# Design review: a minibinder against a trigger factor C-terminal domain-containing protein

An asparagine sat midway along a target helix, a polar side chain where the starting binder placed a methionine and a hydrogen-bonding tryptophan. The target was a trigger factor C-terminal domain-containing protein from Candidatus Nomurabacteria, and the binder had 64 residues. All structures and binding outcomes here were computed, and none was measured in an assay.

Target sequence: MIAELLNINLVEELGLNSLPPEKKEALINQMSEVVENRINLEVLSILTEEEKKELDKVLNSDGDMVQFLKNKIPNFEFLVAEVIANFKKEILEMQLLTATA

Starting binder: NNFLFGGAKSKEELAEYLQRLLEELKQVDLGPEDRKLARKMIRRWARMFYGEEGAEAAAAAEEQ

Computed backbone of the complex, before any changes:
């Protein structure tokens, strides 16, 4: 899912593989948390109040949140990919600015 | 080259930047019901990646 996408592509692009495993995992977790929060905000901006009530029922049970979101939000996977891409761009731009300063 | 966060001098900067982003996300003005939903969603993301104990820790951190 999100952590897998961040781990495979972003870790390589940011050169994080040289870090001790504990430090690498902590950074991946922080990045995943940022992306997850941004996705959640997008979802909450898209869903109707009725759909939010349905989501709450799924979340209070053992229901599949991701499948629910895919069913309610056309192109949910594209939304996730776009959030990840924008996040990667933001991080790389920050890295570039610090390198040139 | 130093454009990658794999360098020693940029690692702490990335962690600090990410922590600031997380603090900013916590300050987003959500209504109380949306905030409750967001916390539940975070627990689900955490459970998918870290298991039940991680989901409990993630939910506790969001309450802070």
């Amino acid at each position: 899912m999100i952590a897998e996408l961040l781990n495979i592509n972003l870790v390589e692009e940011l050169g994080l593989n040289s870090l001790p495993p504990e430090k690498k995992e902590a950074l991946i977790n922080q990045m995943s948390e940022v992306v997850e929060n941004r996705i959640n905000l997008e979802v909450l901006s898209i869903l109707t109040e009725e759909e939010k009530k349905e989501l709450d029922k799924v979340l209070n049970s053992d229901g599949d949140m991701v499948q629910f979101l895919k069913n309610k939000i056309p192109n949910f996977e594209f939304l996730v990919a776009e959030v990840i891409a924008n996040f990667k761009k933001e991080i790389l731009e920050m890295q570039l600015l610090t390198a040139t300063a | 080259n130093n454009f990658l966060f794999g360098g020693a001098k940029s690692k702490e900067e990335l962690a600090e930047y990410l922590q600031r982003l997380l603090e900013e996300l916590k300050q987003v003005d959500l209504g109380p019901e949306d905030r409750k939903l967001a916390r539940k969603m975070i627990r689900r993301w955490a459970r998918m990646f870290y298991g039940e104990e991680g989901a409990e820790a993630a939910a506790a951190a969001e309450e802070q």

That asparagine was target Asn40, met by Met41 and Trp45 of the binder's second helix. The first helix lay against target residues including Leu27, Val34 and Ile91. A script chose the mutations, all in the binder.

## 1. p.Asn2Phe + p.Glu24Arg

Neither Asn2, in the binder's N-terminal loop, nor Glu24, in its first helix, had a steady partner on the target. The predicted consequence of replacing them was a large enhancement of binding, and this variant became the best design so far.

Binder Phe2 rested against target Lys24, Glu25 and Ile28, and binder Arg24 formed a salt bridge with target Glu33. The pose shifted, bringing binder Phe3 onto target Asn7 and joining the backbones of binder Leu4 and target Leu6 by a hydrogen bond. The ring plausibly anchored the loop while the charge reversal suited an acidic surface, but their contributions could not be separated.

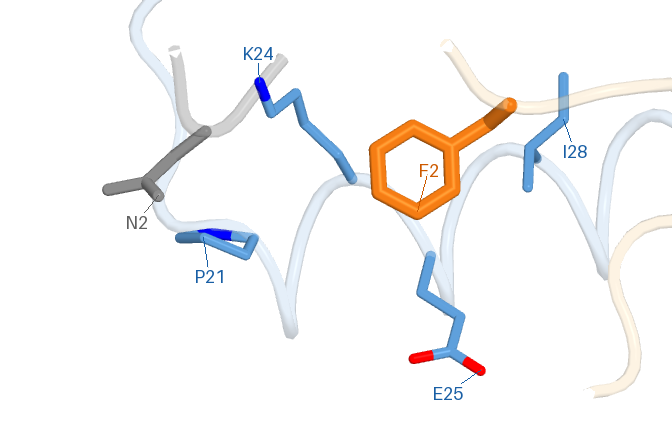
The p.Asn2Phe site, with the old binder laid onto the new pose, shows the old side chain in gray, the new in orange, and target Pro21, Lys24, Glu25 and Ile28 in blue. Dashes in these pictures mark polar contacts in a single prediction; the description keeps to bonds found in a majority of the models.

## 2. p.Phe5Asn + p.Glu13Ala

Binder Phe5, in the loop, had lain against target Leu6, Val35 and Glu36, while first-helix Glu13 sat near the like charge of target Glu25. The computed verdict on this pair was strongly unfavorable.

Neither new residue held a contact. The binder moved, and its loop let go of target Leu6, Asn7 and Ile28. Losing the ring probably outweighed any relief of charge repulsion.

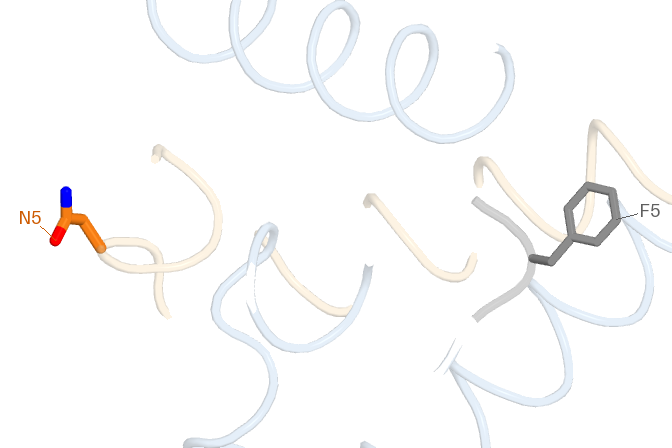
The p.Phe5Asn site is shown with the old binder laid onto the new pose and no target residue close enough to draw.

## 3. p.Leu21Phe + p.Ile42Arg

The binder's first-helix Leu21 had touched target Glu33, Glu36 and Asn37, and its second-helix Ile42 had grazed target Glu36 and Asn40. The change seemed to hurt predicted binding badly.

In a shifted pose, binder Phe21 met target Ile91 and Met94, and binder Arg42 hydrogen-bonded to target Asn37, but loop contacts were lost. One or both larger side chains may have fitted poorly in the earlier arrangement.

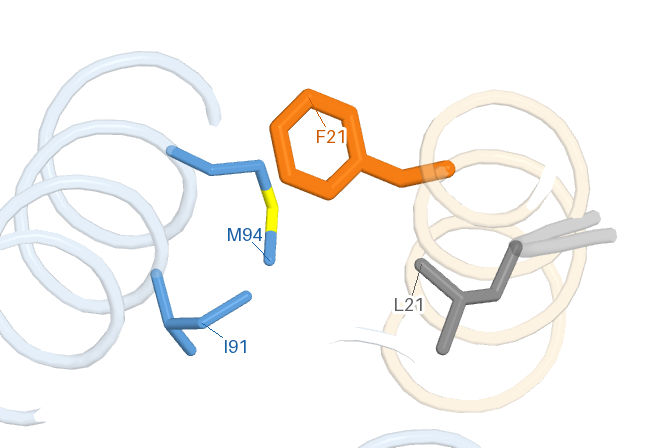
The p.Leu21Phe site is shown with target Ile91 and Met94, the old binder laid onto the new pose.

## 4. p.Gly7Ala + p.Ile42Phe

Gly7 in the binder's loop had no steady contact, and binder Ile42 had only brushed the target. This variant was predicted to bind far more weakly than the best design so far.

Binder Ala7 found no partner, while binder Phe42 lay against target Glu33 and Glu36. The pose changed at the expense of loop contacts. Bulk at position 42 was again a suspect, although the loop might also have needed glycine's flexibility.

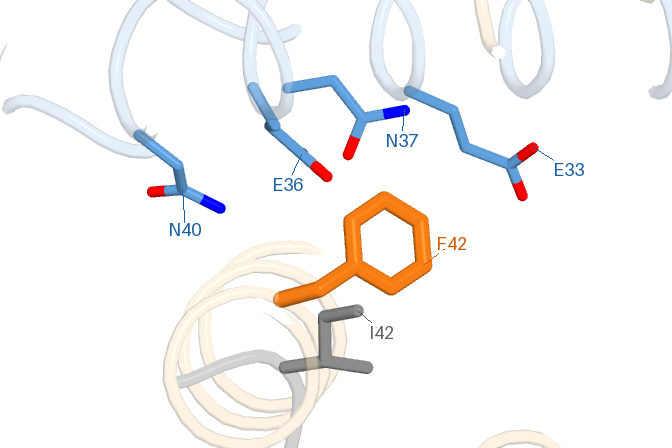
The p.Ile42Phe site is shown with target Glu33, Glu36, Asn37 and Asn40.

## 5. p.Phe5Arg + p.Leu30Ile

Besides its packing, binder Phe5 had made a backbone hydrogen bond to target Ser32. Binder Leu30, between the helices, had touched target Leu41. What followed in the model was impaired binding.

Binder Ile30 kept that contact, but Arg5 had none, and the first helix moved toward target Leu27 and Ile91. Putting a charge on a partly hydrophobic patch seemed the likelier cause.

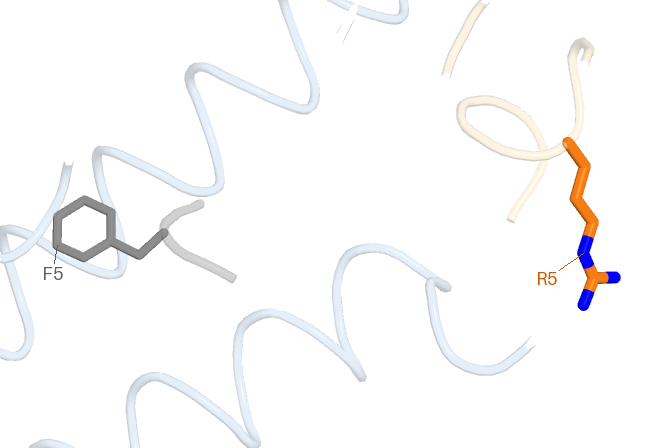
The p.Phe5Arg site is shown with the old binder laid onto the new pose and no target residue within drawing range.

## 6. p.Asn1Ala + p.Leu4Trp

In the binder's loop, Asn1 had hydrogen-bonded to target Asn9, and Leu4 had nestled among target Leu6, Met31, Ser32, Val35 and Ile84. The prediction for these mutations was unfavorable.

Binder Ala1 made only glancing contacts. Binder Trp4 touched target Leu6, Glu36 and Ile39 but lacked leucine's backbone hydrogen bond. Tryptophan was probably too large for the same niche, though the lost Asn1 bond may also have mattered.

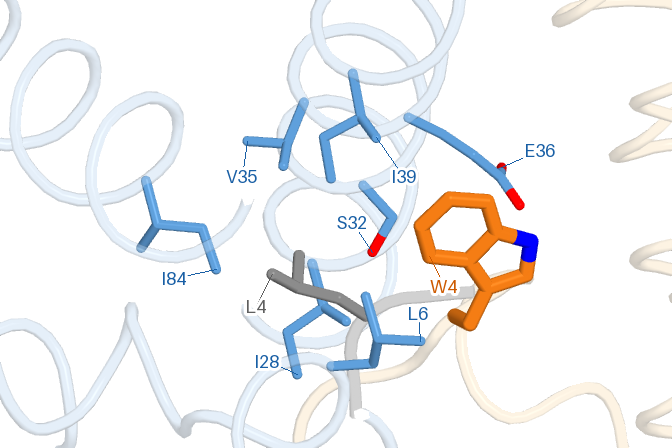
The p.Leu4Trp site is shown with target residues including Leu6, Val35, Glu36, Ile39 and Ile84.

## 7. p.Phe2Asn + p.Arg24Lys

Binder Phe2 had covered target Lys24, Glu25 and Ile28, and binder Arg24 had paired with target Glu33. The change appeared to do great harm to modelled binding.

Neither replacement held a contact, and the loop left target Leu6 and Asn7 as the pose shifted. A positive charge at position 24 was thus apparently not enough, although the ring and arginine's particular geometry had been removed together.

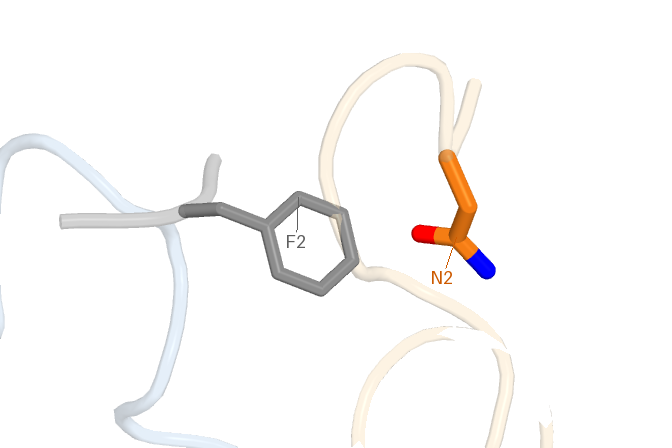
The p.Phe2Asn site is shown with the old binder laid onto the new pose and no target residue near enough to draw.

## 8. p.Phe2Asn + p.Leu21Ile

Binder Phe2 had rested beside target Ile28, and binder Leu21 on target Glu33, Glu36 and Asn37. This variant was expected to bind much more weakly than the best design so far.

Binder Asn2 now touched target Gly15, binder Ile21 met target Val34, and the loop relocated toward target Ile91, Met94 and Gln95. Keeping binder Arg24 did not preserve the pose, which suggested a role for Phe2, though isoleucine's branching could have contributed.

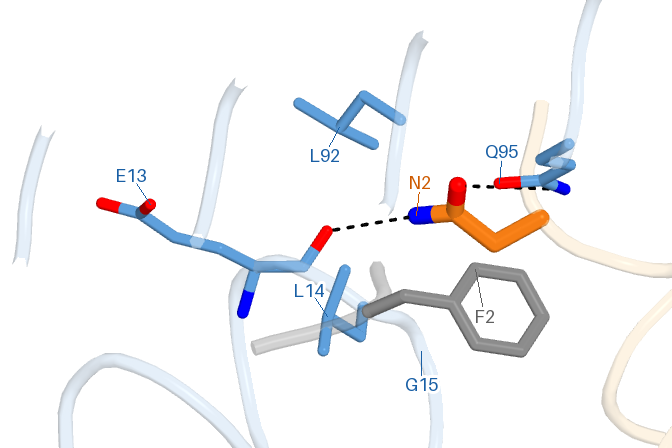
The p.Phe2Asn site is shown with target Glu13, Leu14, Gly15, Leu92 and Gln95, the old binder laid onto the new pose.

## 9. p.Leu37Phe + p.Lys40Phe

On the binder's second helix, Leu37 had fitted against target Leu44, Lys52, Leu55 and Asp56. Binder Lys40 had made a salt bridge to target Asp56 and a hydrogen bond to target Asn60. The predicted result was severe impairment.

No reliable pose emerged, so new contacts could not be assigned. Phenylalanine could not supply lysine's polar bonds, and two rings may have crowded the helix face.

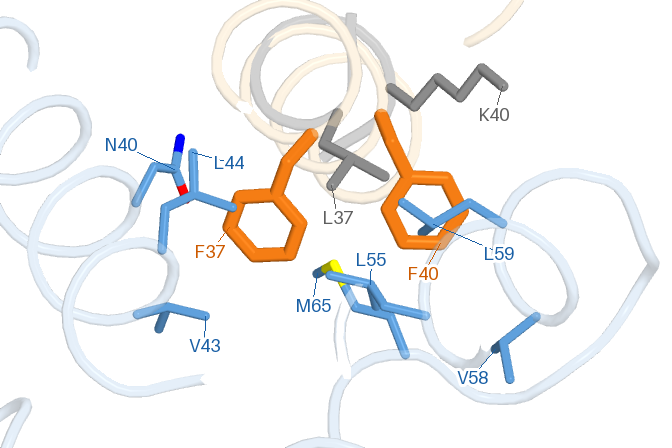
The p.Leu37Phe + p.Lys40Phe variant is laid onto the earlier pose, with target Asn40, Val43, Leu44, Leu55, Val58, Leu59 and Met65.

## 10. p.Phe5Lys + p.Leu25Phe

Binder Phe5 had covered target Leu6, Val35 and Glu36, whereas first-helix Leu25 scarcely reached target Asn37 and Leu41. The computed call was unfavorable.

Binder Phe25 gained packing against target Val34, Asn37, Arg38 and Leu41, but binder Lys5 had no partner and the pose shifted. The new packing apparently failed to repay the lost loop contacts.

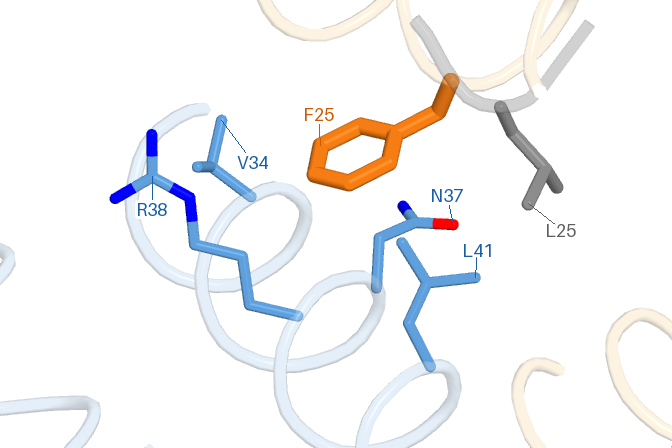
The p.Leu25Phe site is shown with target Val34, Asn37, Arg38 and Leu41, the old binder laid onto the new pose.

## 11. p.Leu4Arg + p.Arg24Val

Binder Leu4 had filled the largely hydrophobic niche by target Leu6, and binder Arg24 had bridged to target Glu33. These mutations seemed to weaken predicted binding greatly.

Binder Arg4 only grazed target Glu36, and binder Val24 touched target Asn37. Leucine's packing, its backbone hydrogen bond and the salt bridge all disappeared, and any of these losses could have contributed.

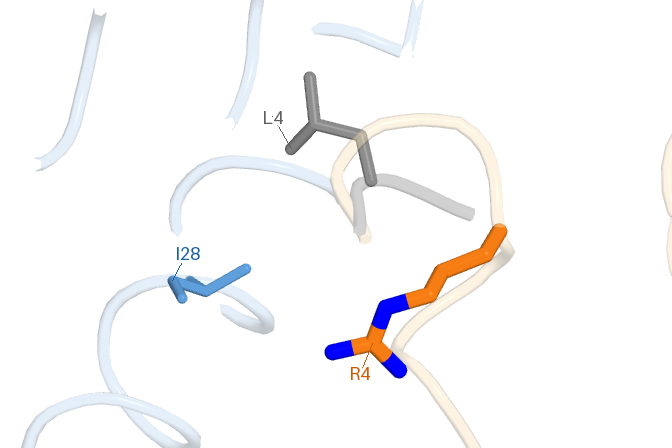
The p.Leu4Arg site is shown with target Ile28, the old binder laid onto the new pose.

## 12. p.Leu4Ile + p.Phe49Leu

The binder's loop Leu4 and second-helix Phe49 had both touched target Leu6. The variant was computed to bind far more weakly than the best design so far.

Binder Leu49 reached target Ala3 and Leu6, but binder Ile4 had no steady contact in the shifted pose. Position 4 seemed to need leucine's shape as well as its hydrophobicity, although an effect of the smaller residue at 49 could not be excluded.

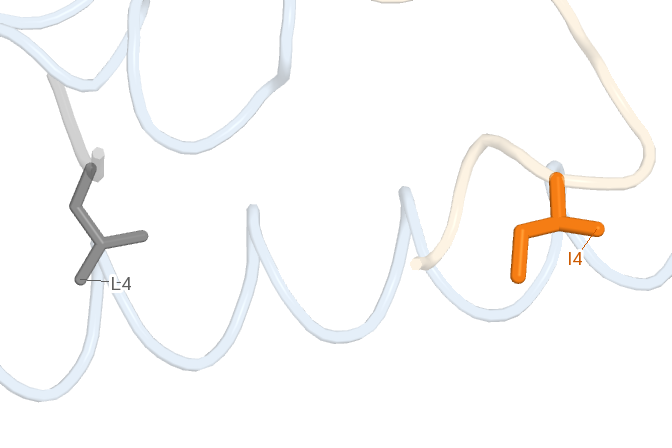
The p.Leu4Ile site is shown with the old binder laid onto the new pose and no target residue close enough to draw.

## 13. p.Arg20Lys + p.Arg44Gly

The binder's first-helix Arg20 had formed a salt bridge with target Glu33. Its second-helix Arg44 had hydrogen-bonded to the backbone of target Val58, Leu59, Ser61 and Gly63. What followed was a predicted enhancement, and both mutations were carried forward in the new best design so far.

Binder Lys20 touched target Glu33 without the salt bridge, and binder Gly44 barely reached target Leu59 and Met65. Elsewhere, binder Leu4 gained target Ile8, binder Met41 gained target Leu55, and binder Tyr17 added a hydrogen bond to target Ser32. The local contacts did not explain the gain; perhaps removing a long side chain let the rest settle.

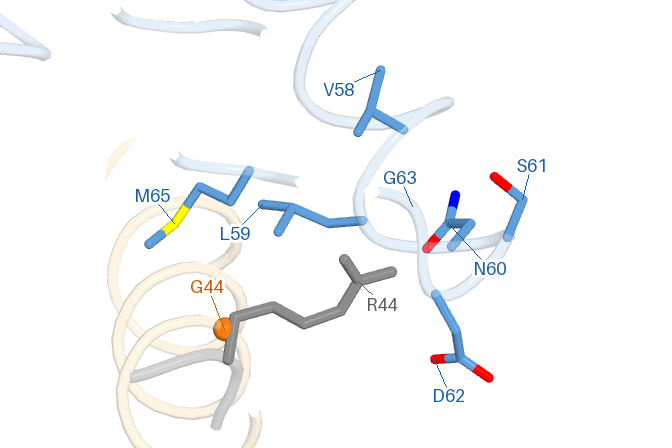
The p.Arg44Gly site is shown with target Val58 through Gly63 and Met65.

## 14. p.Lys9Phe + p.Met41Phe

Lys9 in the binder's loop had skimmed target Glu25, while second-helix Met41 sat among target Asn40, Val43, Leu44, Leu55 and Met65. The modelled effect on binding was highly unfavorable.

The binder could not be placed with confidence. A rigid ring may not have fitted where flexible methionine did, but there were no contacts to confirm this or to clear Phe9.

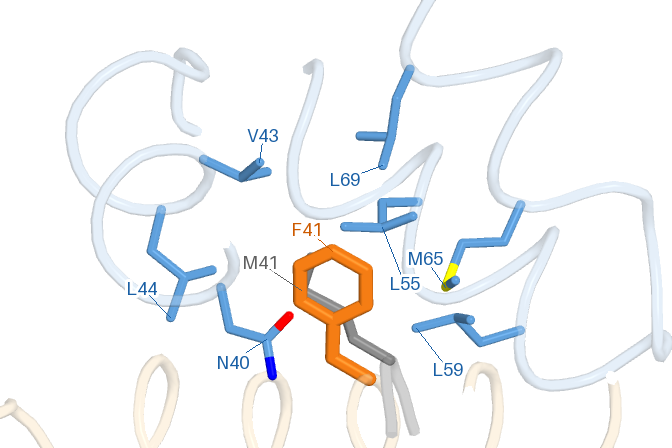
The p.Met41Phe site is shown with target Asn40, Val43, Leu44, Leu55, Leu59, Met65 and Leu69.

## 15. p.Phe2Asn + p.Leu21Arg

Binder Phe2 had lain on target Lys24, Glu25 and Ile28, and binder Leu21 on target Glu33, Glu36 and Asn37. The change appeared very damaging to predicted binding.

Binder Asn2 had no steady partner. In a new pose, binder Arg21 paired with target Glu90 but also approached the like charge of target Arg38. As in the other variants that removed Phe2, the loop lost its hold on target Leu6 and Asn7, probably at greater cost than a salt bridge could offset.

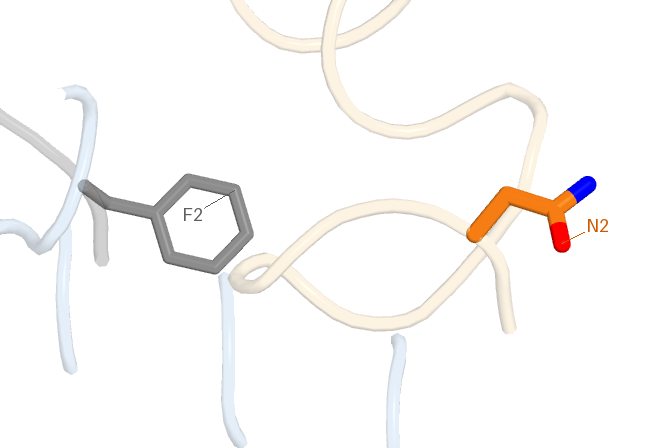
The p.Phe2Asn site is shown with the old binder laid onto the new pose and no target residue within drawing range.

## 16. p.Phe5Lys + p.Glu13Tyr

Binder Phe5 had rested on target Leu6, Val35 and Glu36, and binder Glu13 had remained near target Glu25. This variant was predicted to bind far more weakly than the best design so far.

Binder Lys5 made no steady contact, and binder Tyr13 met target Thr98 as the pose shifted. The loop left its site, as with every replacement of Phe5, suggesting that this ring helped hold it there.

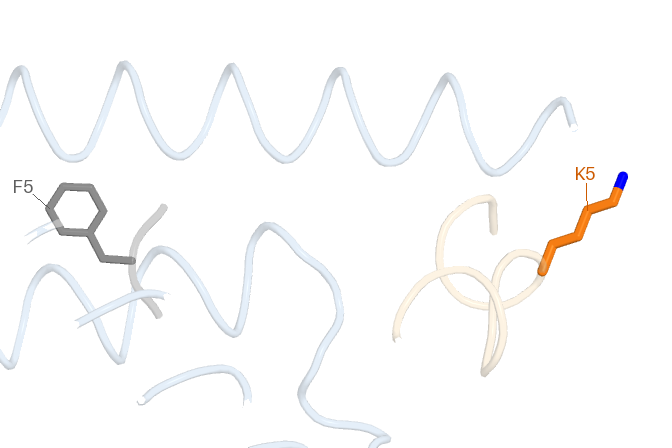
The p.Phe5Lys site is shown with the old binder laid onto the new pose and no target residue near enough to draw.

## The final design

Variant 13 was the best overall, carrying p.Asn2Phe + p.Arg20Lys + p.Glu24Arg + p.Arg44Gly. It was predicted to bind far better than the start, with a confidently modelled interface.

Final binder: NFFLFGGAKSKEELAEYLQKLLERLKQVDLGPEDRKLARKMIRGWARMFYGEEGAEAAAAAEEQ

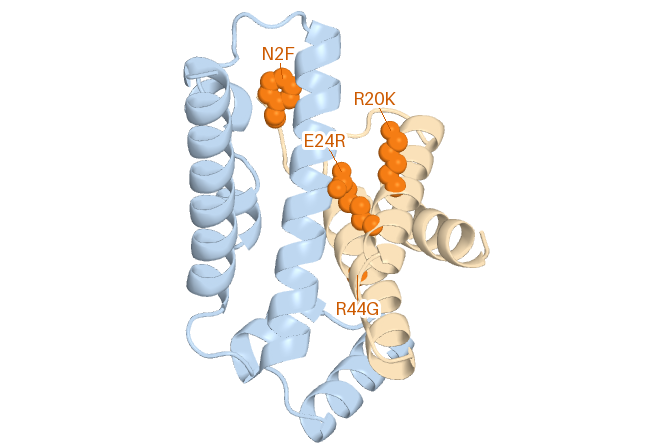
The whole final complex is shown with the target in pale blue, the binder in pale orange and the side chains that differ from the start as orange spheres.

## What this target wanted

The predictions favored a hydrophobic N-terminal loop on the binder: Phe2 against target Ile28, Leu4 packed and backbone-bonded to target Leu6, and Phe5 over target Leu6 and Val35. On the first helix, they favored Arg24 paired with target Glu33, Leu21 beside it, and Tyr17 hydrogen-bonded to target Ser32 and Glu36.

On the binder's second helix, the favored design kept nonaromatic Leu37 and Met41 against target Leu44 and Leu55, and Lys40 paired with target Asp56. Binder Trp45 retained its bond to target Asn40 but was never varied. Position 44 did not need arginine, at least alongside Lys20.

The predictions disfavored polar replacements at binder positions 2 and 5, tryptophan, arginine or isoleucine at 4, substitutions at 21, added bulk at 42, and phenylalanine at 37, 40 or 41. Because mutations always came in pairs, each of these preferences remained an inference. New contacts never made up for dislodging the loop in any modelled variant.